# Fitting a nanobody to a Calx-beta domain-containing protein

An isoleucine on one strand of the target, a Calx-beta domain-containing protein, offers its branched, hydrophobic side chain to the CDR2 loop of a designed nanobody. Around it lies a largely nonpolar surface with polar residues at the margins. All structures and binding effects described here come from computation, and none has been measured.

Target sequence: MSRKLSSNLRVRAAVTPQDISAARTSPFLDVSGAGRVLAAVTVATVAATKKVTVQFRQATDAAGTGARNLGSAVEKVAPAGGAALDLIAEVKVEDLDDDCAFVAVVLSSDNGSAVNGSAMLILGDNRFNP

Starting nanobody: QVQLQESGGGLVQAGGSLRLSCAASGTLSGFLARGWYRQAPGKEREFVATIFFNGSTNYADSVKGRFTISRDNAKNTVYLQMNSLKPEDTAVYYCAVLLILSRETAESKYYWGQGTQVTVSS

The two are predicted to dock like this:
Amino acid sequence: MSRKLSSNLRVRAAVTPQDISAARTSPFLDVSGAGRVLAAVTVATVAATKKVTVQFRQATDAAGTGARNLGSAVEKVAPAGGAALDLIAEVKVEDLDDDCAFVAVVLSSDNGSAVNGSAMLILGDNRFNP
Amino acid sequence: QVQLQESGGGLVQAGGSLRLSCAASGTLSGFLARGWYRQAPGKEREFVATIFFNGSTNYADSVKGRFTISRDNAKNTVYLQMNSLKPEDTAVYYCAVLLILSRETAESKYYWGQGTQVTVSS
Repeated sequence: MSRKLSSNLRVRAAVTPQDISAARTSPFLDVSGAGRVLAAVTVATVAATKKVTVQFRQATDAAGTGARNLGSAVEKVAPAGGAALDLIAEVKVEDLDDDCAFVAVVLSSDNGSAVNGSAMLILGDNRFNP
Repeated sequence: QVQLQESGGGLVQAGGSLRLSCAASGTLSGFLARGWYRQAPGKEREFVATIFFNGSTNYADSVKGRFTISRDNAKNTVYLQMNSLKPEDTAVYYCAVLLILSRETAESKYYWGQGTQVTVSS
């Protein structure tokens, strides 16, 4: 079987649909062999001026050993009137520390009440862009 | 459950331009990405361009600066504007959509169009 026919974008569950008014951390996923990792984030209505925050984390293993931030947090602020929000955040696998091959995402919102959100990770091969 | 139809292919001289269209019919709720791929005779299919559900885009290095992917959500259509065409761009161009079948498990599936031929003569 040719892996190139199956090497389109690979999608992994990260933060399953749930209330993100408290920070939610995904499992750490092995990203060795990928060139880029994108977090595809979808969030229900966030009140005006409130935001969604996405922060990648890196670690040495699936248990999250040595977990630390990977890159800066990405934020999106809801407009006047509030809105459902979506965004994509991205990191390059080459930017991980040398001892890290696992990535998680932290998804949160400062919405004043419960708000459901989810994140999926999209992995691209070193030879393919996402 | 979703059907994709490409159009806009044809024969063009090197340096010319074409715009490909990909109309979707059927259910397209929950898509993650739509994109263009191409396959020349005797070669493996290669990535060309992607537009994600939030409008962000990405391109293969070989087409950056020459090709632009865009969309018209009202018509459920994505486009590939191809400028400064080269003989190396000769291929069958396929559109694709990546649908999310379950956000809980991240189950997903690609759907493909039938392809449209682009031929660039020197």

Residues are numbered sequentially along each chain, with no antibody numbering scheme. The isoleucine is target I88, and binder F52, F53 and N54 gather around it. Binder L32 in CDR1 meets target I122, while CDR3 reaches target residues including L9, V11, P17 and M120. This design is the first lead.

## Variant 1: L to W at position 32

With W replacing L at binder position 32, predicted affinity falls sharply. The leucine rests against target I122, whereas the tryptophan variant has no reliable placement on the target. The double ring is probably too bulky for this spot, and the swap is dropped.

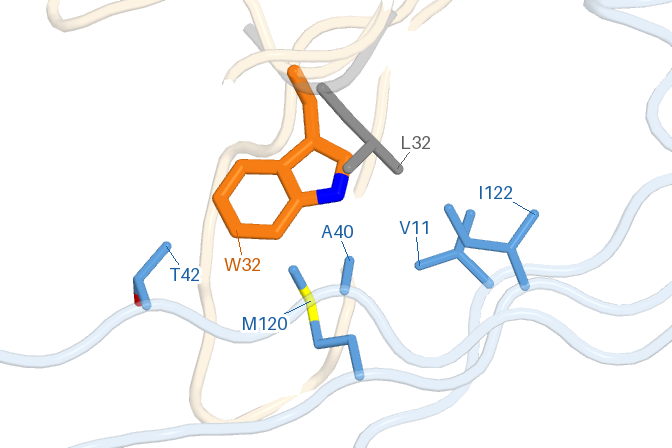
L to W at position 32, with the old side chain gray, the new one orange, and target V11, M120 and I122 among the residues in blue. The close-ups each come from a single predicted structure, whose polar contacts are dashed; only those that persist from model to model count as bonds in the text.

## Variant 2: F to Q at position 53, S to R at position 56

These CDR2 swaps score far below the current lead. Binder F53 lies across target A40, D86 and I88, and binder S56 only grazes I88. The variant cannot be positioned with confidence. Losing the ring or adding a charge beside a hydrophobic residue could each be responsible.

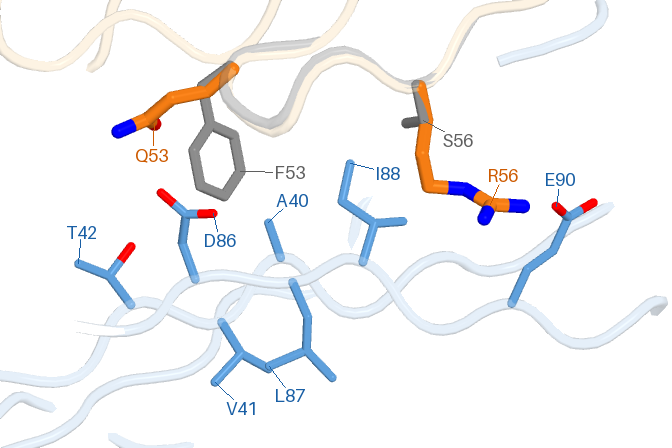
F to Q at position 53 and S to R at position 56, overlaid on the lead's pose near target A40, D86 and I88.

## Variant 3: S to M at position 56, Y to E at position 110

This pair scores above the current lead. Binder M56 packs against target I88, which serine scarcely reached. In CDR3, Y110 touched target N8 and hydrogen-bonded to the L9 backbone. E110 instead meets target S6 and S7, hydrogen-bonding to both the side chain and backbone of S7.

Elsewhere, binder W112 gains target L5 and S6, and binder L32 gains V11, while binder E44 and F52 lose target K4 and L9, respectively. Methionine suits a nonpolar neighbor and glutamate suits a serine-bearing loop, so either swap may help. Both are carried forward in the new lead.

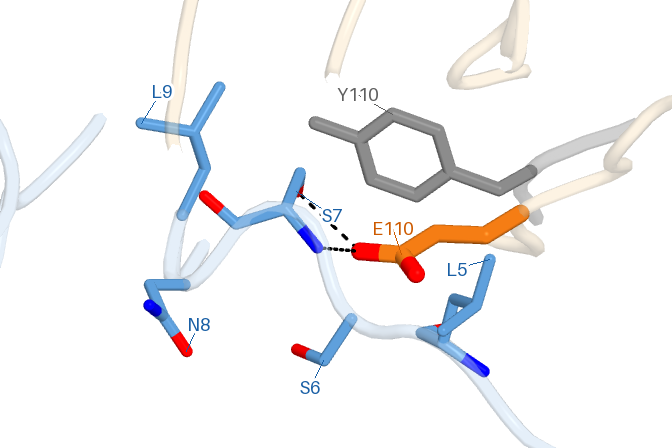
Y to E at position 110, beside target residues L5 through L9.

## Variant 4: L to I at position 32, R to T at position 103

Computed binding goes down steeply with these swaps. In the current lead, binder L32 touches target V11 and I122, while binder R103 lies against target P17 and T42 and hydrogen-bonds to T42. No dependable arrangement emerges for the variant. Threonine may lack arginine's reach, and isoleucine's branching may fit less well.

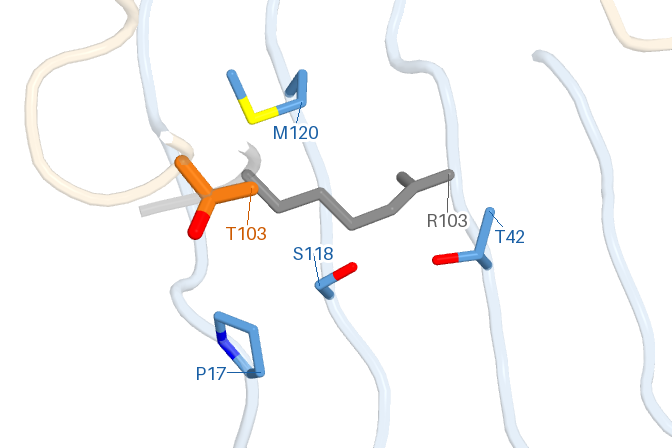
R to T at position 103, near target P17, T42 and M120.

## Variant 5: L to F at position 32, E to Y at position 110

The combination ranks far worse than the current lead. Binder F32 makes no consistent contact where leucine met target V11 and I122. The restored Y110 trades the hydrogen bonds with target S7 for one to the L9 backbone.

The nanobody also shifts. Its F31 and R103 reach target M120, but its F47, F53 and R103 lose target N129, A40 and P17, respectively. The larger residue at 32 may force this movement, although the two swaps cannot be separated.

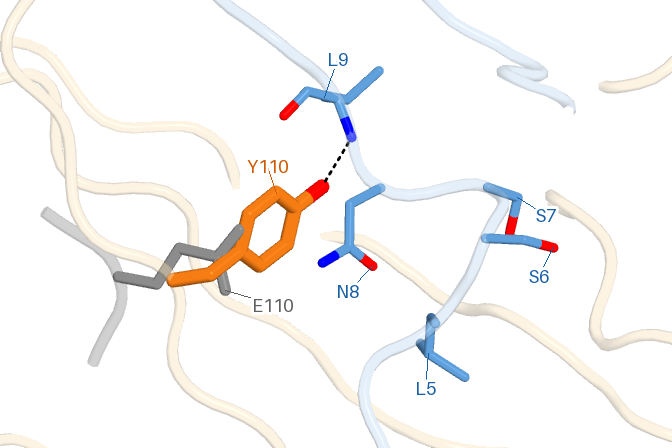
E to Y at position 110, alongside target S6, S7, N8 and L9.

## Variant 6: Y to N at position 59, I to D at position 100

Predicted affinity falls a long way. Binder Y59 only brushes target P130, while binder I100 sits against target M120, and the variant finds no convincing fit. Placing a carboxylate against methionine is a plausible cost, but Y59 could also support the nanobody's own structure.

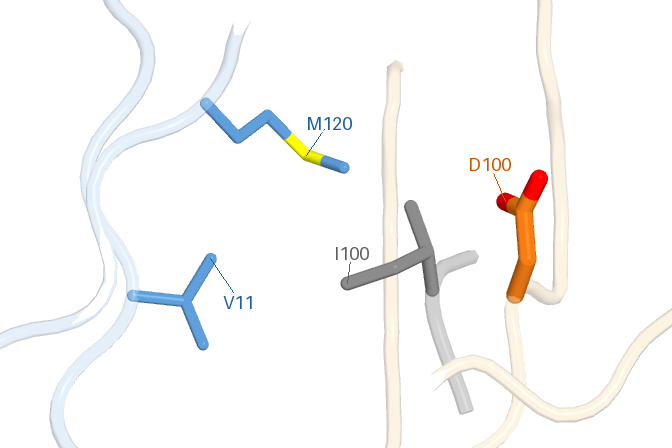
I to D at position 100, superimposed on the lead's pose by target V11 and M120.

## Variant 7: R to N at position 103, S to V at position 108

Together these CDR3 swaps score far below the current lead. Binder R103 spans target P17 and T42, whereas binder S108 hardly reaches target V11. The variant's placement is uncertain. As in variant 4, a shorter, neutral residue replaces arginine, hinting that length or charge matters, though neither variant tests it alone.

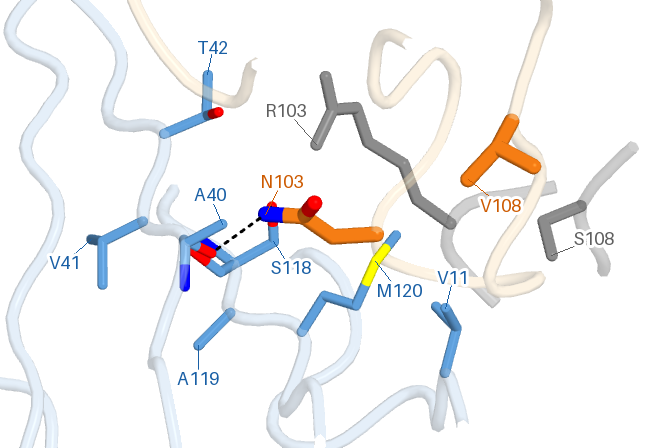
R to N at position 103 and S to V at position 108, with target V11, T42 and M120.

## Variant 8: L to D at position 32, Y to D at position 59

Introducing both aspartates sends computed binding far down. The lead's L32 contacts target V11 and I122, and its Y59 skims target P130. The variant has no well-defined binding position. These nonpolar partners probably offer little compensation for stripping water from charged groups.

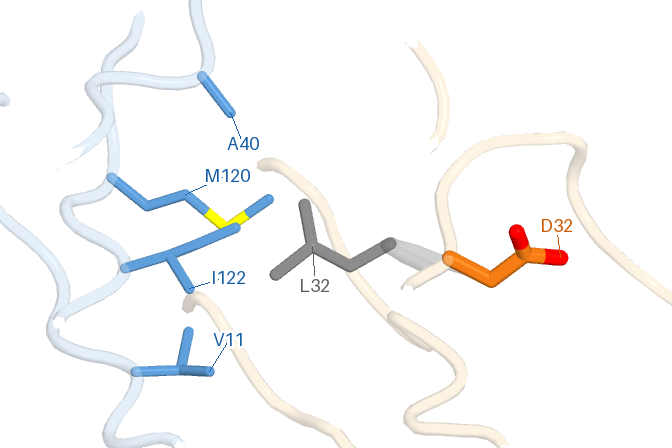
L to D at position 32, near target V11, M120 and I122.

## Variant 9: F to S at position 52, F to I at position 53

Replacing both phenylalanines ranks much worse. Binder F52 covers target L38 and I88, and binder F53 extends that cover to A40 and D86. Without them the complex cannot be modelled confidently, which suggests that the smaller side chains leave too much hydrophobic surface unmatched.

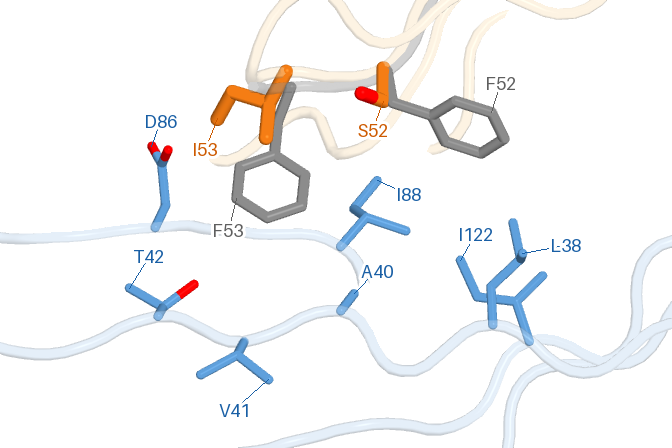
F to S at position 52 and F to I at position 53, laid onto the lead's pose by target L38, A40 and I88.

## Variant 10: A to P at position 106

This single swap scores far below the current lead. Binder A106 nestles against the target strand at V11, R12 and A13, but the proline version has no trustworthy placement. Proline adds bulk, restricts the backbone and removes an amide hydrogen, any of which could keep CDR3 from lying close.

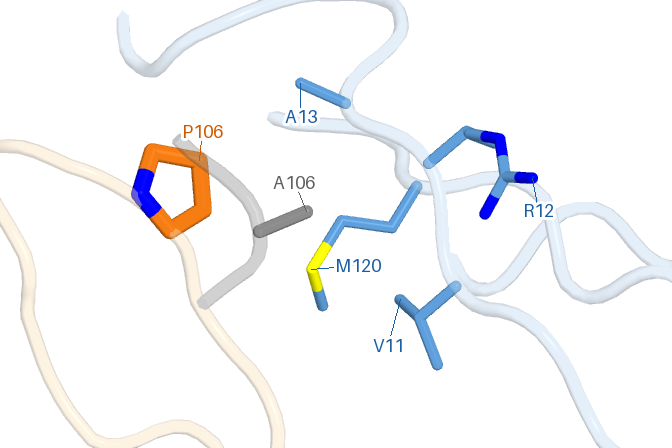
A to P at position 106, overlaid on the lead's pose beside target V11, R12 and A13.

## Variant 11: N to Y at position 58

Predicted affinity rises with this swap. Binder N58 only brushed target R36, F128 and P130. Y58 packs against target L38, E90 and P130 and hydrogen-bonds to E90. Tyrosine appears to suit this mixed patch, offering a ring to the leucine and proline and a hydroxyl to the glutamate. The variant becomes the current lead, retaining M56 and E110.

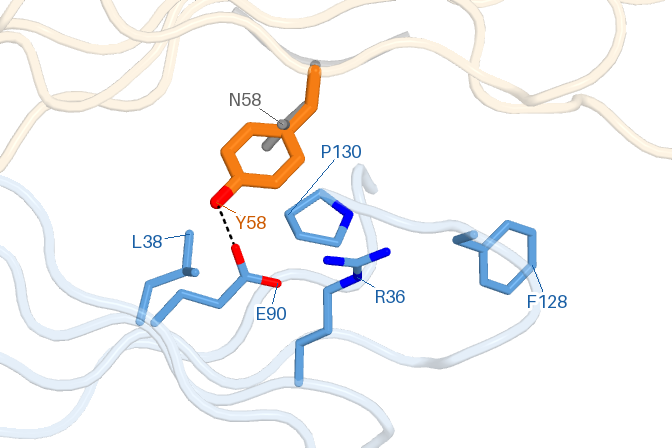
N to Y at position 58, among target R36, L38, E90, F128 and P130.

## Variant 12: F to Y at position 53, L to A at position 98

The pair ranks far worse than the current lead. Binder F53 meets target A40, D86 and I88, and binder L98 meets target L9. The variant yields no reliable complex. An added hydroxyl may fit poorly at 53, or alanine may be too short to reach L9.

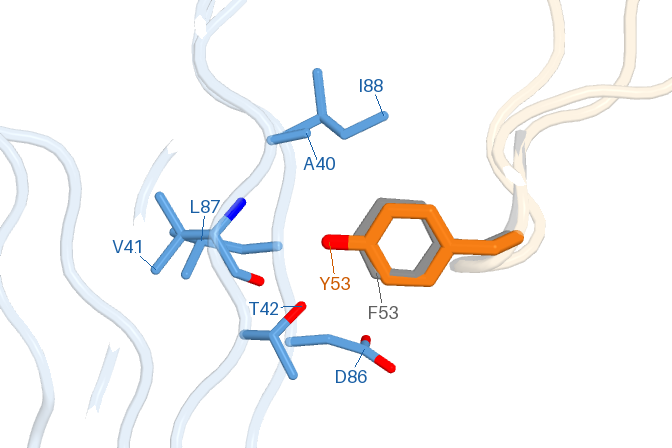
F to Y at position 53, superimposed on the lead's pose near target A40, D86 and I88.

## Variant 13: F to I at position 53

Computed binding goes down with this swap alone. Binder I53 keeps no steady hold where phenylalanine touched target A40, D86 and I88, and binder L98 loses target L9. Hydrophobicity thus seems insufficient without the ring's reach and flat shape. The larger loss in variant 9 suggests that F52 also matters, although that variant came from an earlier lead.

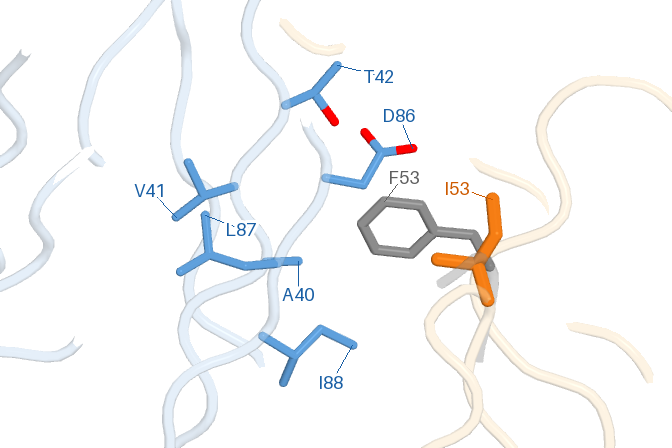
F to I at position 53, facing target A40, D86 and I88.

## Variant 14: F to G at position 52, F to H at position 53

These swaps score far below the current lead. There, binder F52 contacts target L38, I88 and I122, beside binder F53 on A40, D86 and I88. How the variant would sit is unresolved. Glycine removes one ring and histidine makes the other smaller and more polar, probably eroding the hydrophobic contact.

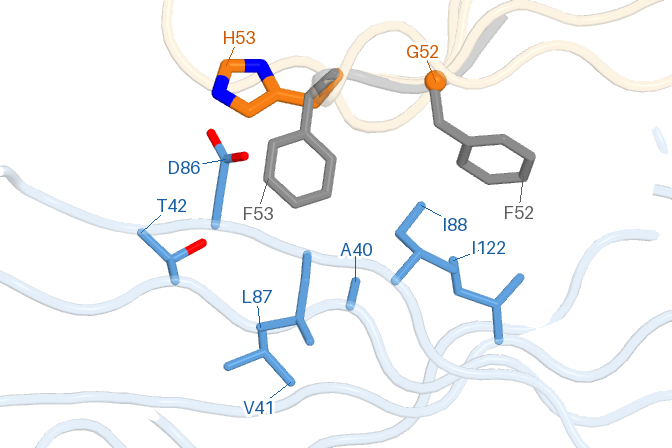
F to G at position 52 and F to H at position 53, laid onto the lead's pose near target L38, A40, I88 and I122.

## Variant 15: F to E at position 53, A to L at position 106

Predicted affinity falls heavily. Binder F53 normally covers target A40, D86 and I88, and binder A106 adjoins target V11 through A13. No credible fit is found for the variant. Glutamate may be repelled by D86, while leucine may crowd the strand, so neither cause can be singled out.

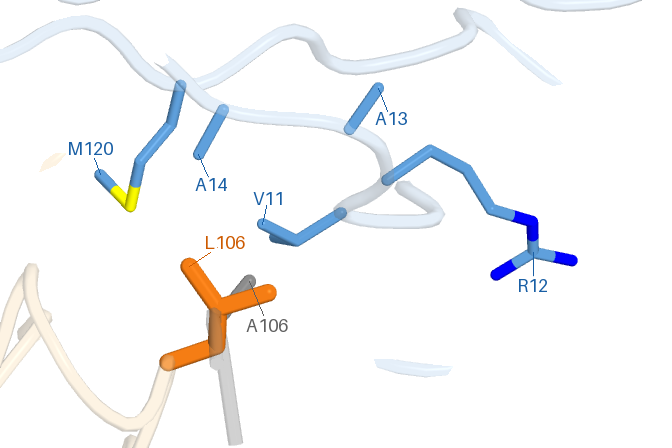
A to L at position 106, next to target V11, R12 and A13.

## The final design and what the target wants

Variant 11 is the best overall and ranks far better than the start. It carries S to M at position 56, N to Y at position 58 and Y to E at position 110. Confidence in its predicted interface is moderate.

Final nanobody: QVQLQESGGGLVQAGGSLRLSCAASGTLSGFLARGWYRQAPGKEREFVATIFFNGMTYYADSVKGRFTISRDNAKNTVYLQMNSLKPEDTAVYYCAVLLILSRETAESKEYWGQGTQVTVSS

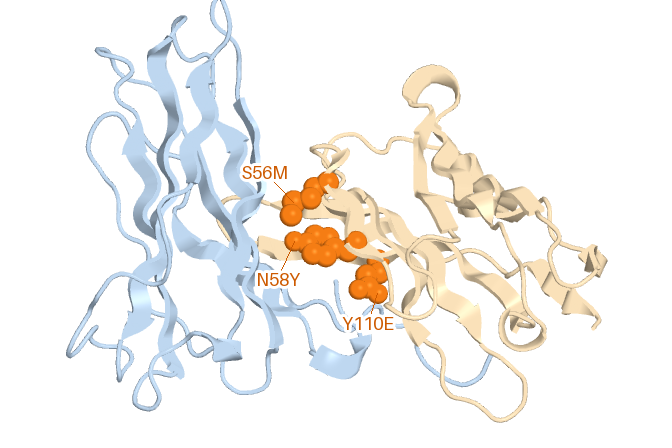
The final complex, with the target pale blue, the binder pale orange and side chains that differ from the start as orange spheres.

The predictions favor a binder that covers target L38, A40 and I88 with phenylalanines at 52 and 53, and reaches target E90 and P130 with tyrosine at 58. They also favor leucine at 32 against target I122 and a small alanine at 106 against the V11 to A13 strand. Single swaps support the choices at 32, 53, 58 and 106.

Evidence for the rest comes from paired swaps. Besides F52, it points to nonpolar binder residues at 56, 98 and 100, a long arginine at 103, and glutamate at 110 to hydrogen-bond with target S7. The predictions argue against adding bulk at 32 or 106, removing the CDR2 rings, or placing charges against the target's hydrophobic surface.